# Reworking a nanobody against bacterial acylphosphatase

A glutamine sat on one of the helices of bacterial acylphosphatase, and in the starting model, a nanobody's tyrosine, tryptophan and threonine all reached for it with hydrogen bonds. Around it lay the rest of the site, made of helical surface and neighboring loops.

The target sequence: MSSPKSHTSLLLRISGRVQGVGFRYTMRTIANQTGITGWVRNLPDGAVEALIQGDDAALAAMKAWCREGPAFARVDQVQETLRTGEAAHESFAIRG

The starting nanobody: EVQLVESGGGLVQAGGSLRLSCVASGIPLRRSVTAWYRQPPGNERDWVATIINKRAFYADSVKGRFTVSRDNAKNTLYLQMNSLEPEDTATYYCWDFGGIIWGQGTLVTVSS

Computed backbone of the complex, before any changes:
């Protein structure tokens, strides 16, 4: 460990019919129950983008849910990118 | 259509145990995020526990006393409640984060 604290940060890009179906709000609820921090937003192209930070088990749980989404969502793809050097977030926020 | 039906509630003395069931139809629980919530008389619904795949998460007030589990063959979510206290008195609901409909709930009354 080269810093005082390390954390795993994943950037997710969720594509399909995923906006206007409660995706961001449901993700925040799950994040709060599982200890995940970060943020989620709608992208102009119709996708949902999220940064999720937490322990490996919590992140695996969130990823598994994201592949299904809430009712009325159709999730076509979930792309994940490991992010290093991200500042730790103290909560899970909806950013648009 | 997704439906979740809770059962197993009743009257129990403090210190006792009870197991609640939630039978799902219209959605396989195996890959769902599902949760138990409770609504004490005259209060808002409070989160109790969540299960996703094989991992469970609990509200601090029930940690160590309640256990959520799932039987995929029966498409049923369980809540084992031990060491019950009067403050656990509530109507208990299950919830699927892919769904939009609450069930009728099952009433648990813990007498002192």
């Amino acid at each position: 460990m080269s810093s005082p604290k390390s954390h795993t940060s994943l950037l997710l890009r969720i594509s399909g019919r995923v906006q206007g179906v409660g995706f961001r709000y449901t993700m925040r609820t799950i994040a709060n129950q599982t200890g995940i921090t970060g943020w989620v937003r709608n992208l102009p192209d119709g996708a949902v983008e999220a940064l999720i930070q937490g322990d490996d088990a919590a992140l695996a749980a969130m990823k598994a849910w994201c592949r299904e989404g809430p009712a009325f969502a159709r999730v076509d793809q979930v792309q994940e990118t490991l992010r290093t050097g991200e500042a730790a977030h103290e909560s899970f926020a909806i950013r648009g | 259509e997704v439906q979740l039906v809770e059962s197993g509630g009743g009257l129990v003395q403090a210190g006792g145990s009870l197991r609640l069931s939630c039978v799902a139809s219209g959605i396989p629980l195996r890959r769902s995020v599902t949760a138990w919530y409770r609504q004490p008389p005259g209060n808002e619904r409070d989160w109790v526990a969540t299960i996703i795949n094989k991992r469970a998460f609990y509200a601090d007030s029930v940690k160590g006393r309640f256990t959520v589990s799932r039987d995929n063959a029966k498409n049923t979510l369980y809540l084992q409640m031990n060491s019950l206290e009067p403050e656990d008195t509530a109507t208990y609901y299950c919830w699927d984060f892919g769904g939009i409909i609450w069930g009728q709930g099952t009433l648990v009354t813990v007498s002192s």

All structures and changes in binding here came from computational prediction, and none was measured in the lab. Residues are numbered sequentially along each chain, not by an antibody scheme. Each mutant was built on and compared with the parent sequence, meaning the best design up to that point.

## V33I+R55E

The nanobody's Val33, in CDR1, rested against target Ile30, while Arg55 in CDR2 grazed target Asp55 and Ala57. Honestly, the V33I+R55E mutant looked like a big step backward in the prediction. It had no reliable binding pose, and either the added bulk or the reversed charge could have been responsible.

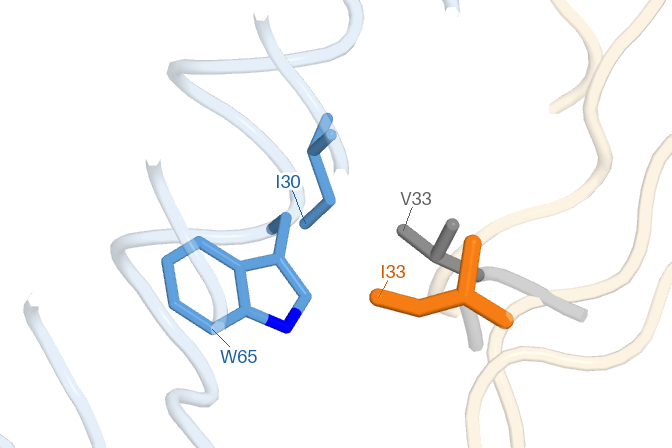
V33I is shown near target Ile30 and Trp65, with the old side chain gray, the new one orange and the target's residues blue. These views use one predicted model apiece and draw its polar contacts as dashes; only those that persist from model to model count as bonds in the text.

## G98L

Gly98, in CDR3, only brushed the target's Gly69 and Ala71. The predicted interaction between the target and the G98L variant suffered badly. No convincing complex emerged, perhaps because leucine's shape did not fit beside this target loop.

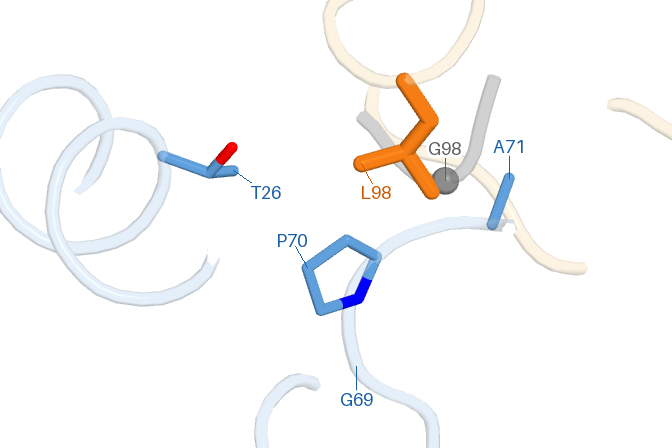
G98L is shown with target Thr26, Gly69, Pro70 and Ala71.

## G98I

The same glycine, skimming target Gly69 and Ala71, became isoleucine. If tested, G98I should come out ahead of the starting design, and it became the parent sequence.

Ile98 packed against target Trp65 and Glu68 and formed a backbone-to-backbone hydrogen bond with Ala71. The nanobody's Phe97 also gained contact with target Gln33, and its Ile100 with target Pro70, while its Val33 lost target Ile30. Unlike leucine, isoleucine branches at the beta carbon, right beside the backbone. That favors an extended chain and may have lined up the new hydrogen bond.

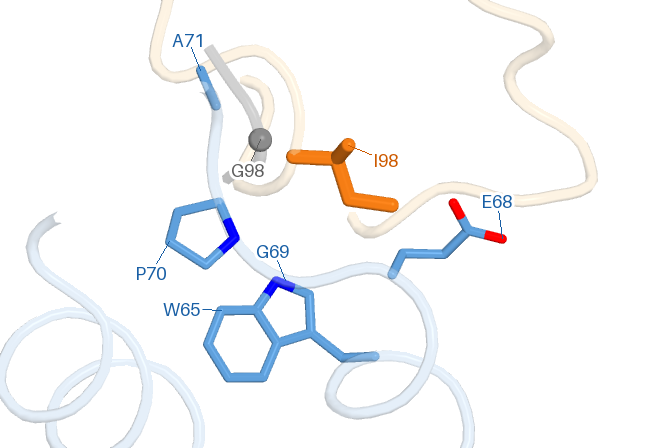
G98I is shown with target Trp65 and Glu68 through Ala71.

## F97H

Phe97 in CDR3 lay across target Thr26, Thr29, Ile30 and Gln33, and its backbone hydrogen-bonded to target Trp65. The F97H mutant looked like a major setback for predicted binding. It could not be placed with confidence, which suggested that a smaller, more polar ring was a poor cover for this helix face.

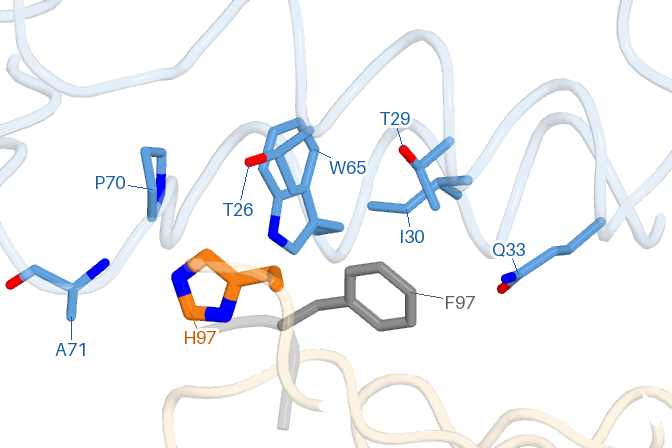
F97H is shown among target residues including Thr26, Thr29, Ile30, Gln33 and Trp65.

## F57Q

Phe57 in CDR2 leaned on target Thr34. The modelled interaction with the F57Q variant weakened sharply, leaving no dependable pose. A flexible, polar glutamine probably could not replace the ring's flat packing surface.

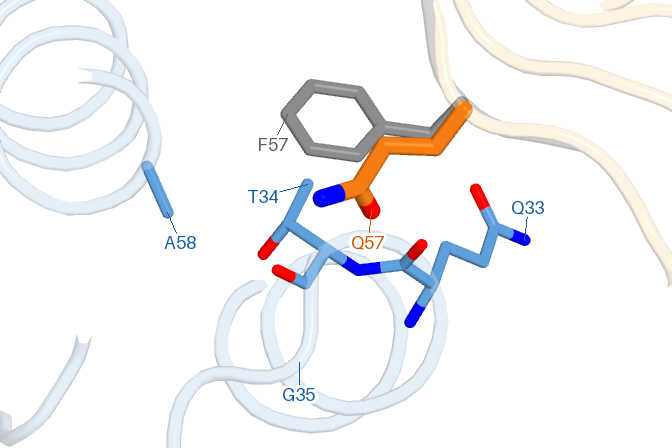
F57Q is laid onto the earlier design's pose, beside target Gln33, Thr34, Gly35 and Ala58.

## F57L+I98M

This pair replaced Phe57, which touched target Thr34, and Ile98, which met target Trp65, Glu68 and Ala71. In a test, F57L+I98M would be expected to fall far behind the parent sequence. Its placement was uncertain. Losing the ring at 57 or the beta branch at 98 might explain that, but the effects could not be separated.

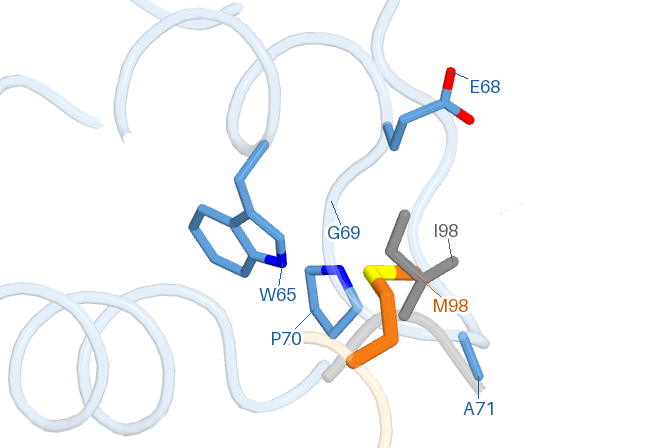
I98M is shown with target Trp65 and Glu68 through Ala71.

## V33I

The nanobody's Val33, now resting on target Trp65, was changed alone. Frankly, the V33I mutant looked far worse in the prediction. A single extra carbon was enough to lose a credible pose, hinting at very little spare room here.

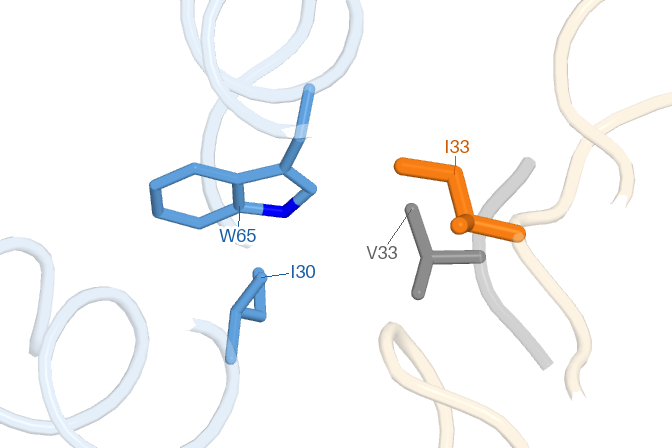
V33I is shown with target Ile30 and Trp65.

## T50S

Thr50 in CDR2 hydrogen-bonded to target Gln33. The computed interaction between the target and the T50S variant suffered.

Serine kept that bond, and the nanobody's Asn53 and Phe57 picked up contacts with target Ala64 and Ala61, respectively. However, the bond from Phe97's backbone to target Trp65 disappeared. Threonine's methyl group may have helped set the angle at which the whole nanobody sat.

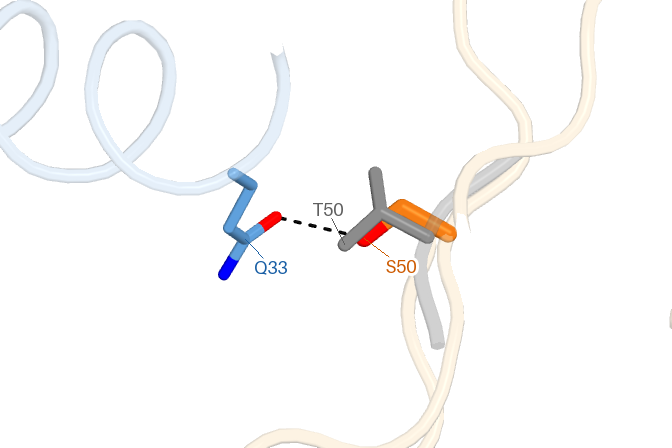
T50S is shown with target Gln33.

## I100L

Ile100 in CDR3 sat against target Pro70 and Ala71. If tested, I100L should come out about level with the parent sequence, and it was not carried forward. Leucine held on to Pro70 but not Ala71, so this position seemed to tolerate different hydrophobic shapes.

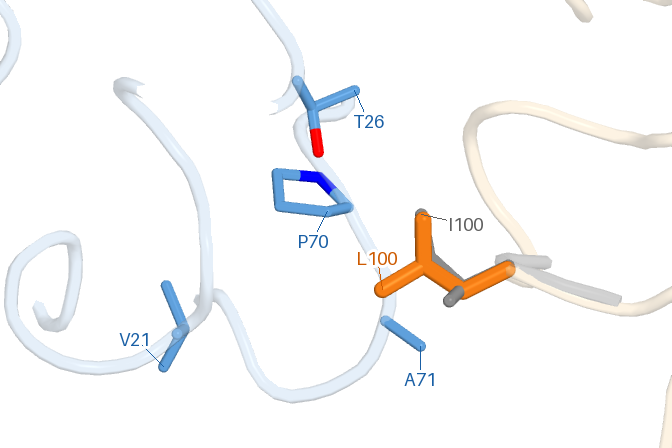
I100L is shown with target Val21, Thr26, Pro70 and Ala71.

## V33D+F57Y

The nanobody's Val33 and Phe57 touched target Trp65 and Thr34, respectively. As modelled, the V33D+F57Y mutant looked like a long step backward, with no trustworthy pose. Burying a charge beside Trp65 could be costly, though the tyrosine might equally have been responsible.

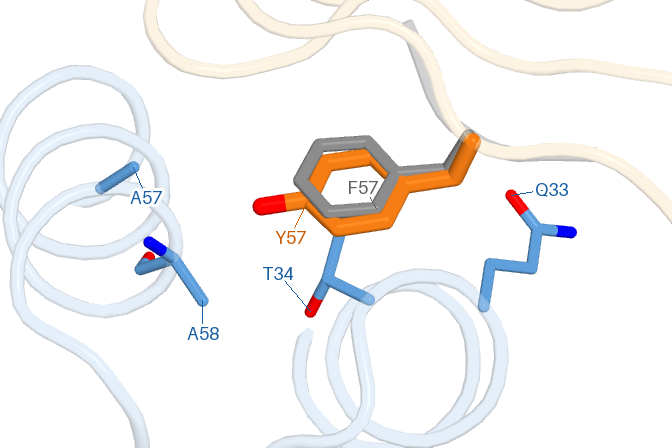
F57Y is laid onto the earlier design's pose, near target Gln33, Thr34, Ala57 and Ala58.

## I98V

The nanobody's Ile98 contacted target Trp65 and Glu68 and bonded to the backbone of Ala71. The predicted interaction was essentially unaffected by I98V, and isoleucine stayed. Valine gave up Trp65 but retained Glu68 and the hydrogen bond, supporting the idea that beta branching mattered more than size.

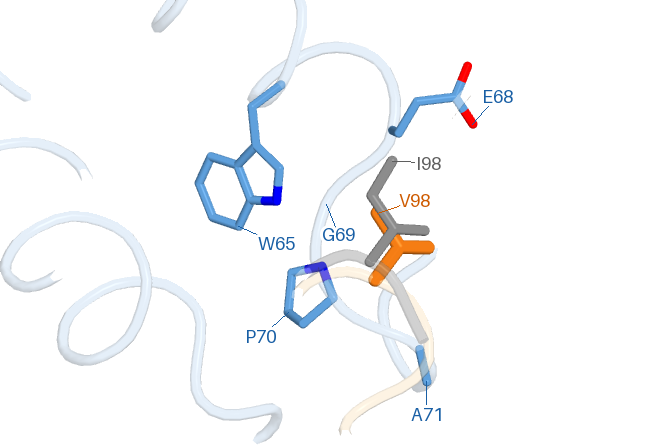
I98V is shown with target Trp65 and Glu68 through Ala71.

## R55E

Arg55 in CDR2 lay against target Ala57. On its own, R55E would be expected to trail the parent sequence by a wide margin. No clear pose was found. With target Asp55 nearby, repulsion between negative charges was a plausible cause.

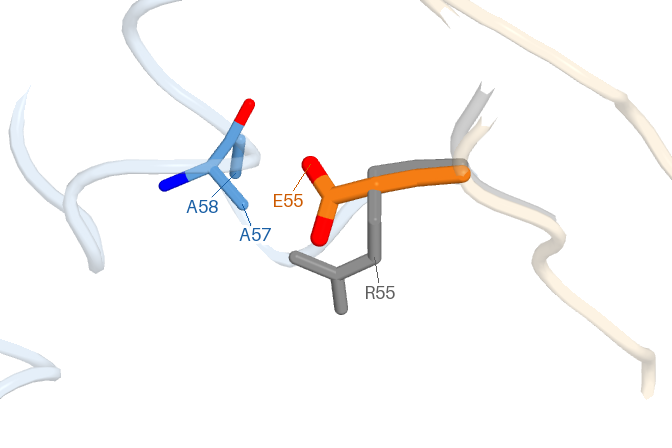
R55E is laid onto the earlier design's pose, beside target Ala57 and Ala58.

## F57Y

This substitution added only a hydroxyl to the nanobody's Phe57, the ring on target Thr34. Honestly, the F57Y mutant looked like a severe loss in predicted binding. It had no settled pose, so no contacts could explain why, though the hydroxyl may have lacked room or a bonding partner.

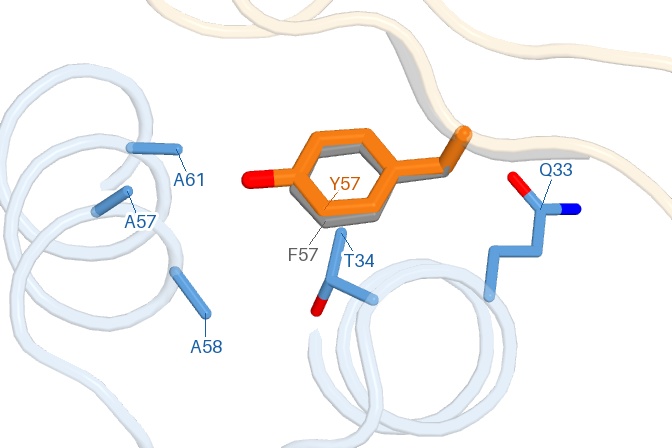
F57Y is laid onto the earlier design's pose, with target Gln33, Thr34, Ala57, Ala58 and Ala61.

## F57W

The nanobody's Phe57, still on target Thr34, next became tryptophan. The modelled interaction between the target and the F57W variant benefited, and the substitution joined G98I in the parent sequence.

Trp57 spread over target Gln33, Thr34, Ala58 and Ala61 and hydrogen-bonded to the backbone of Thr34. Its indole apparently combined a broad surface with a well-placed donor, a pairing that neither glutamine nor tyrosine seemed to offer.

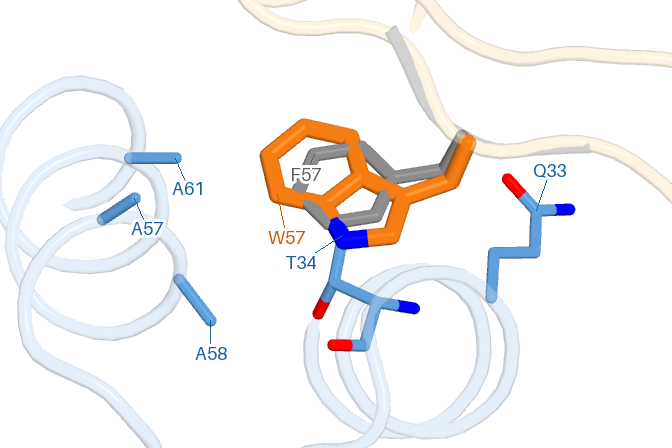
F57W is shown with target Gln33, Thr34, Ala57, Ala58 and Ala61.

## F97L

The nanobody's Phe97 still covered target Thr26, Thr29, Ile30 and Gln33, with its backbone bonded to Trp65. Put to the test, F97L should land far behind the new parent sequence. The prediction offered no firm pose, suggesting that hydrophobicity without the flat ring was not enough.

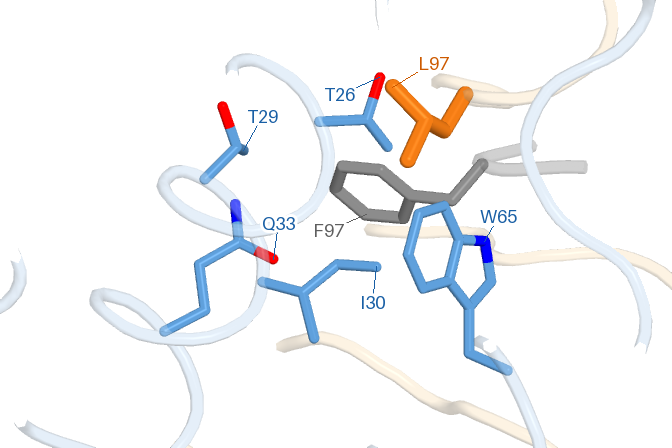
F97L is shown with target Thr26, Thr29, Ile30, Gln33 and Trp65.

## V33I+I98L

The nanobody's Val33 and Ile98 both touched target Trp65, and Ile98 also met target Glu68 and Ala71. The V33I+I98L mutant looked like a large step backward in the model, which could not dock it convincingly. Ile33 and Leu98 had each fared badly alone, so both probably contributed.

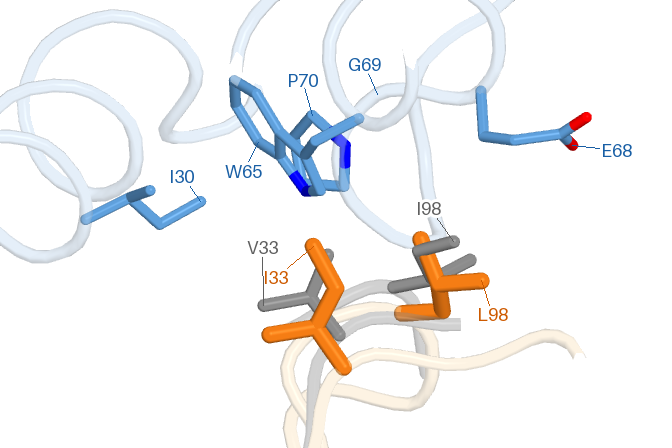
V33I+I98L is shown with target Ile30, Trp65, Glu68, Gly69 and Pro70.

## I52T+F97W

Ile52 in CDR2 touched target Ala61, while Phe97 in CDR3 lay along the target helix from Thr26 to Gln33. The computed interaction with the I52T+F97W variant suffered heavily, and its pose was unresolved. Tryptophan may have been too large, or threonine too small and polar, but neither was tried alone.

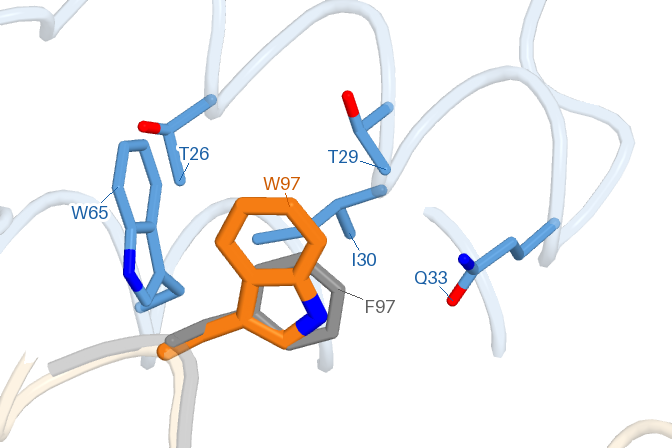
F97W is laid onto the earlier design's pose, with target Thr26, Thr29, Ile30, Gln33 and Trp65.

## V33A+I100M

The nanobody's Val33 pressed on target Trp65, and its Ile100 on target Pro70 and Ala71. If tested, V33A+I100M should come out ahead, and both substitutions entered the parent sequence.

Ala33 scarcely reached Trp65, Met100 kept both loop contacts, and Phe97 no longer packed against target Gln33. Alanine may have eased crowding, or flexible methionine may have fitted the loop better. The contacts did not explain the gain, and neither substitution could be credited alone.

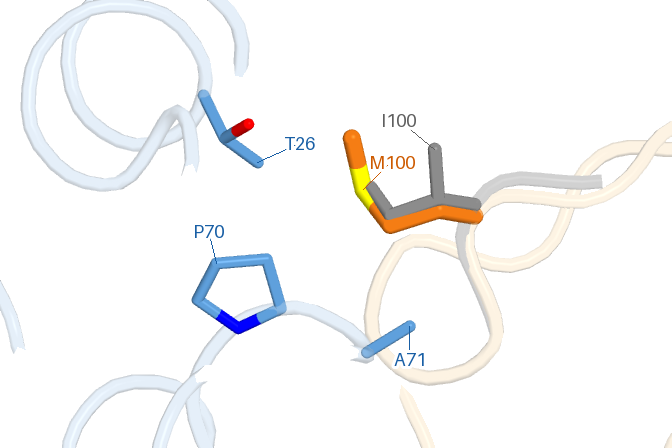
I100M is shown with target Thr26, Pro70 and Ala71.

## T50I+I52A

In CDR2, Thr50 bonded to target Gln33 and Ile52 rested on target Ala61. The T50I+I52A mutant looked like a steep drop in predicted binding, with no reliable pose. Isoleucine lacks threonine's hydroxyl and alanine has little reach, so either substitution could have removed a useful contact.

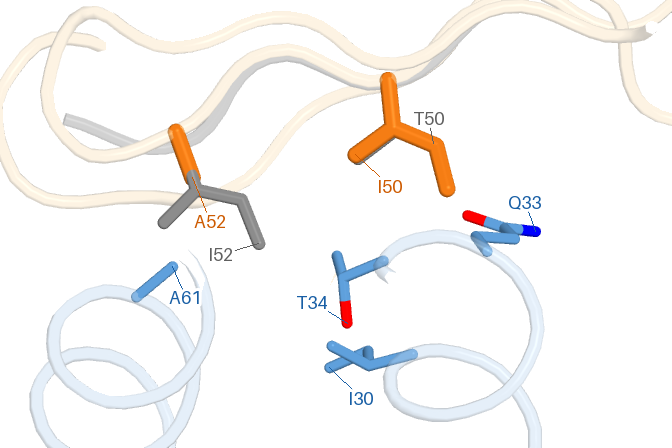
T50I+I52A is laid onto the earlier design's pose, with target Ile30, Gln33, Thr34 and Ala61.

## V33A+F57W+G98I+I100M

The best design overall carried V33A+F57W+G98I+I100M. It was predicted to be far better than the starting nanobody, and its interface was modelled with confidence.

The final sequence: EVQLVESGGGLVQAGGSLRLSCVASGIPLRRSATAWYRQPPGNERDWVATIINKRAWYADSVKGRFTVSRDNAKNTLYLQMNSLEPEDTATYYCWDFIGMIWGQGTLVTVSS

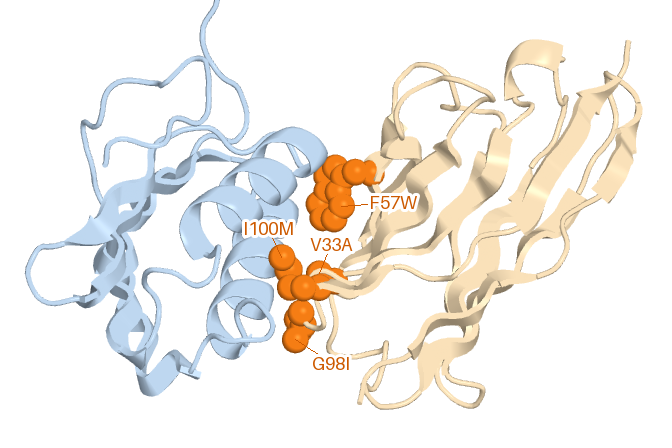
The whole final complex is shown with the target pale blue, the nanobody pale orange and the side chains that differ from the start as orange spheres.

## What this target wants from a binder

The predictions favored a polar center flanked by aromatic rings. The nanobody's Thr50 and its framework residues Tyr37 and Trp47 hydrogen-bonded to target Gln33, although the framework pair was never varied. On one side, Phe97 covered target Thr26, Thr29 and Ile30. On the other, Trp57 spanned from target Thr34 to Ala61, which the nanobody's Ile52 also touched.

In CDR3, the models preferred a beta-branched isoleucine or valine at 98, with its backbone bonded to target Ala71, and accepted several hydrophobic side chains at 100, against target Pro70. They also favored a small residue at nanobody position 33 and arginine at 55, which formed a salt bridge with target Asp55 in the final complex.

The nanobody substitutions to avoid, on these predictions, were isoleucine at 33, glutamate at 55, glutamine or tyrosine at 57, histidine or leucine at 97, leucine at 98 and, less severely, serine at 50. Several of those would normally count as conservative, so this surface appeared to care about a side chain's exact shape as much as its chemical class.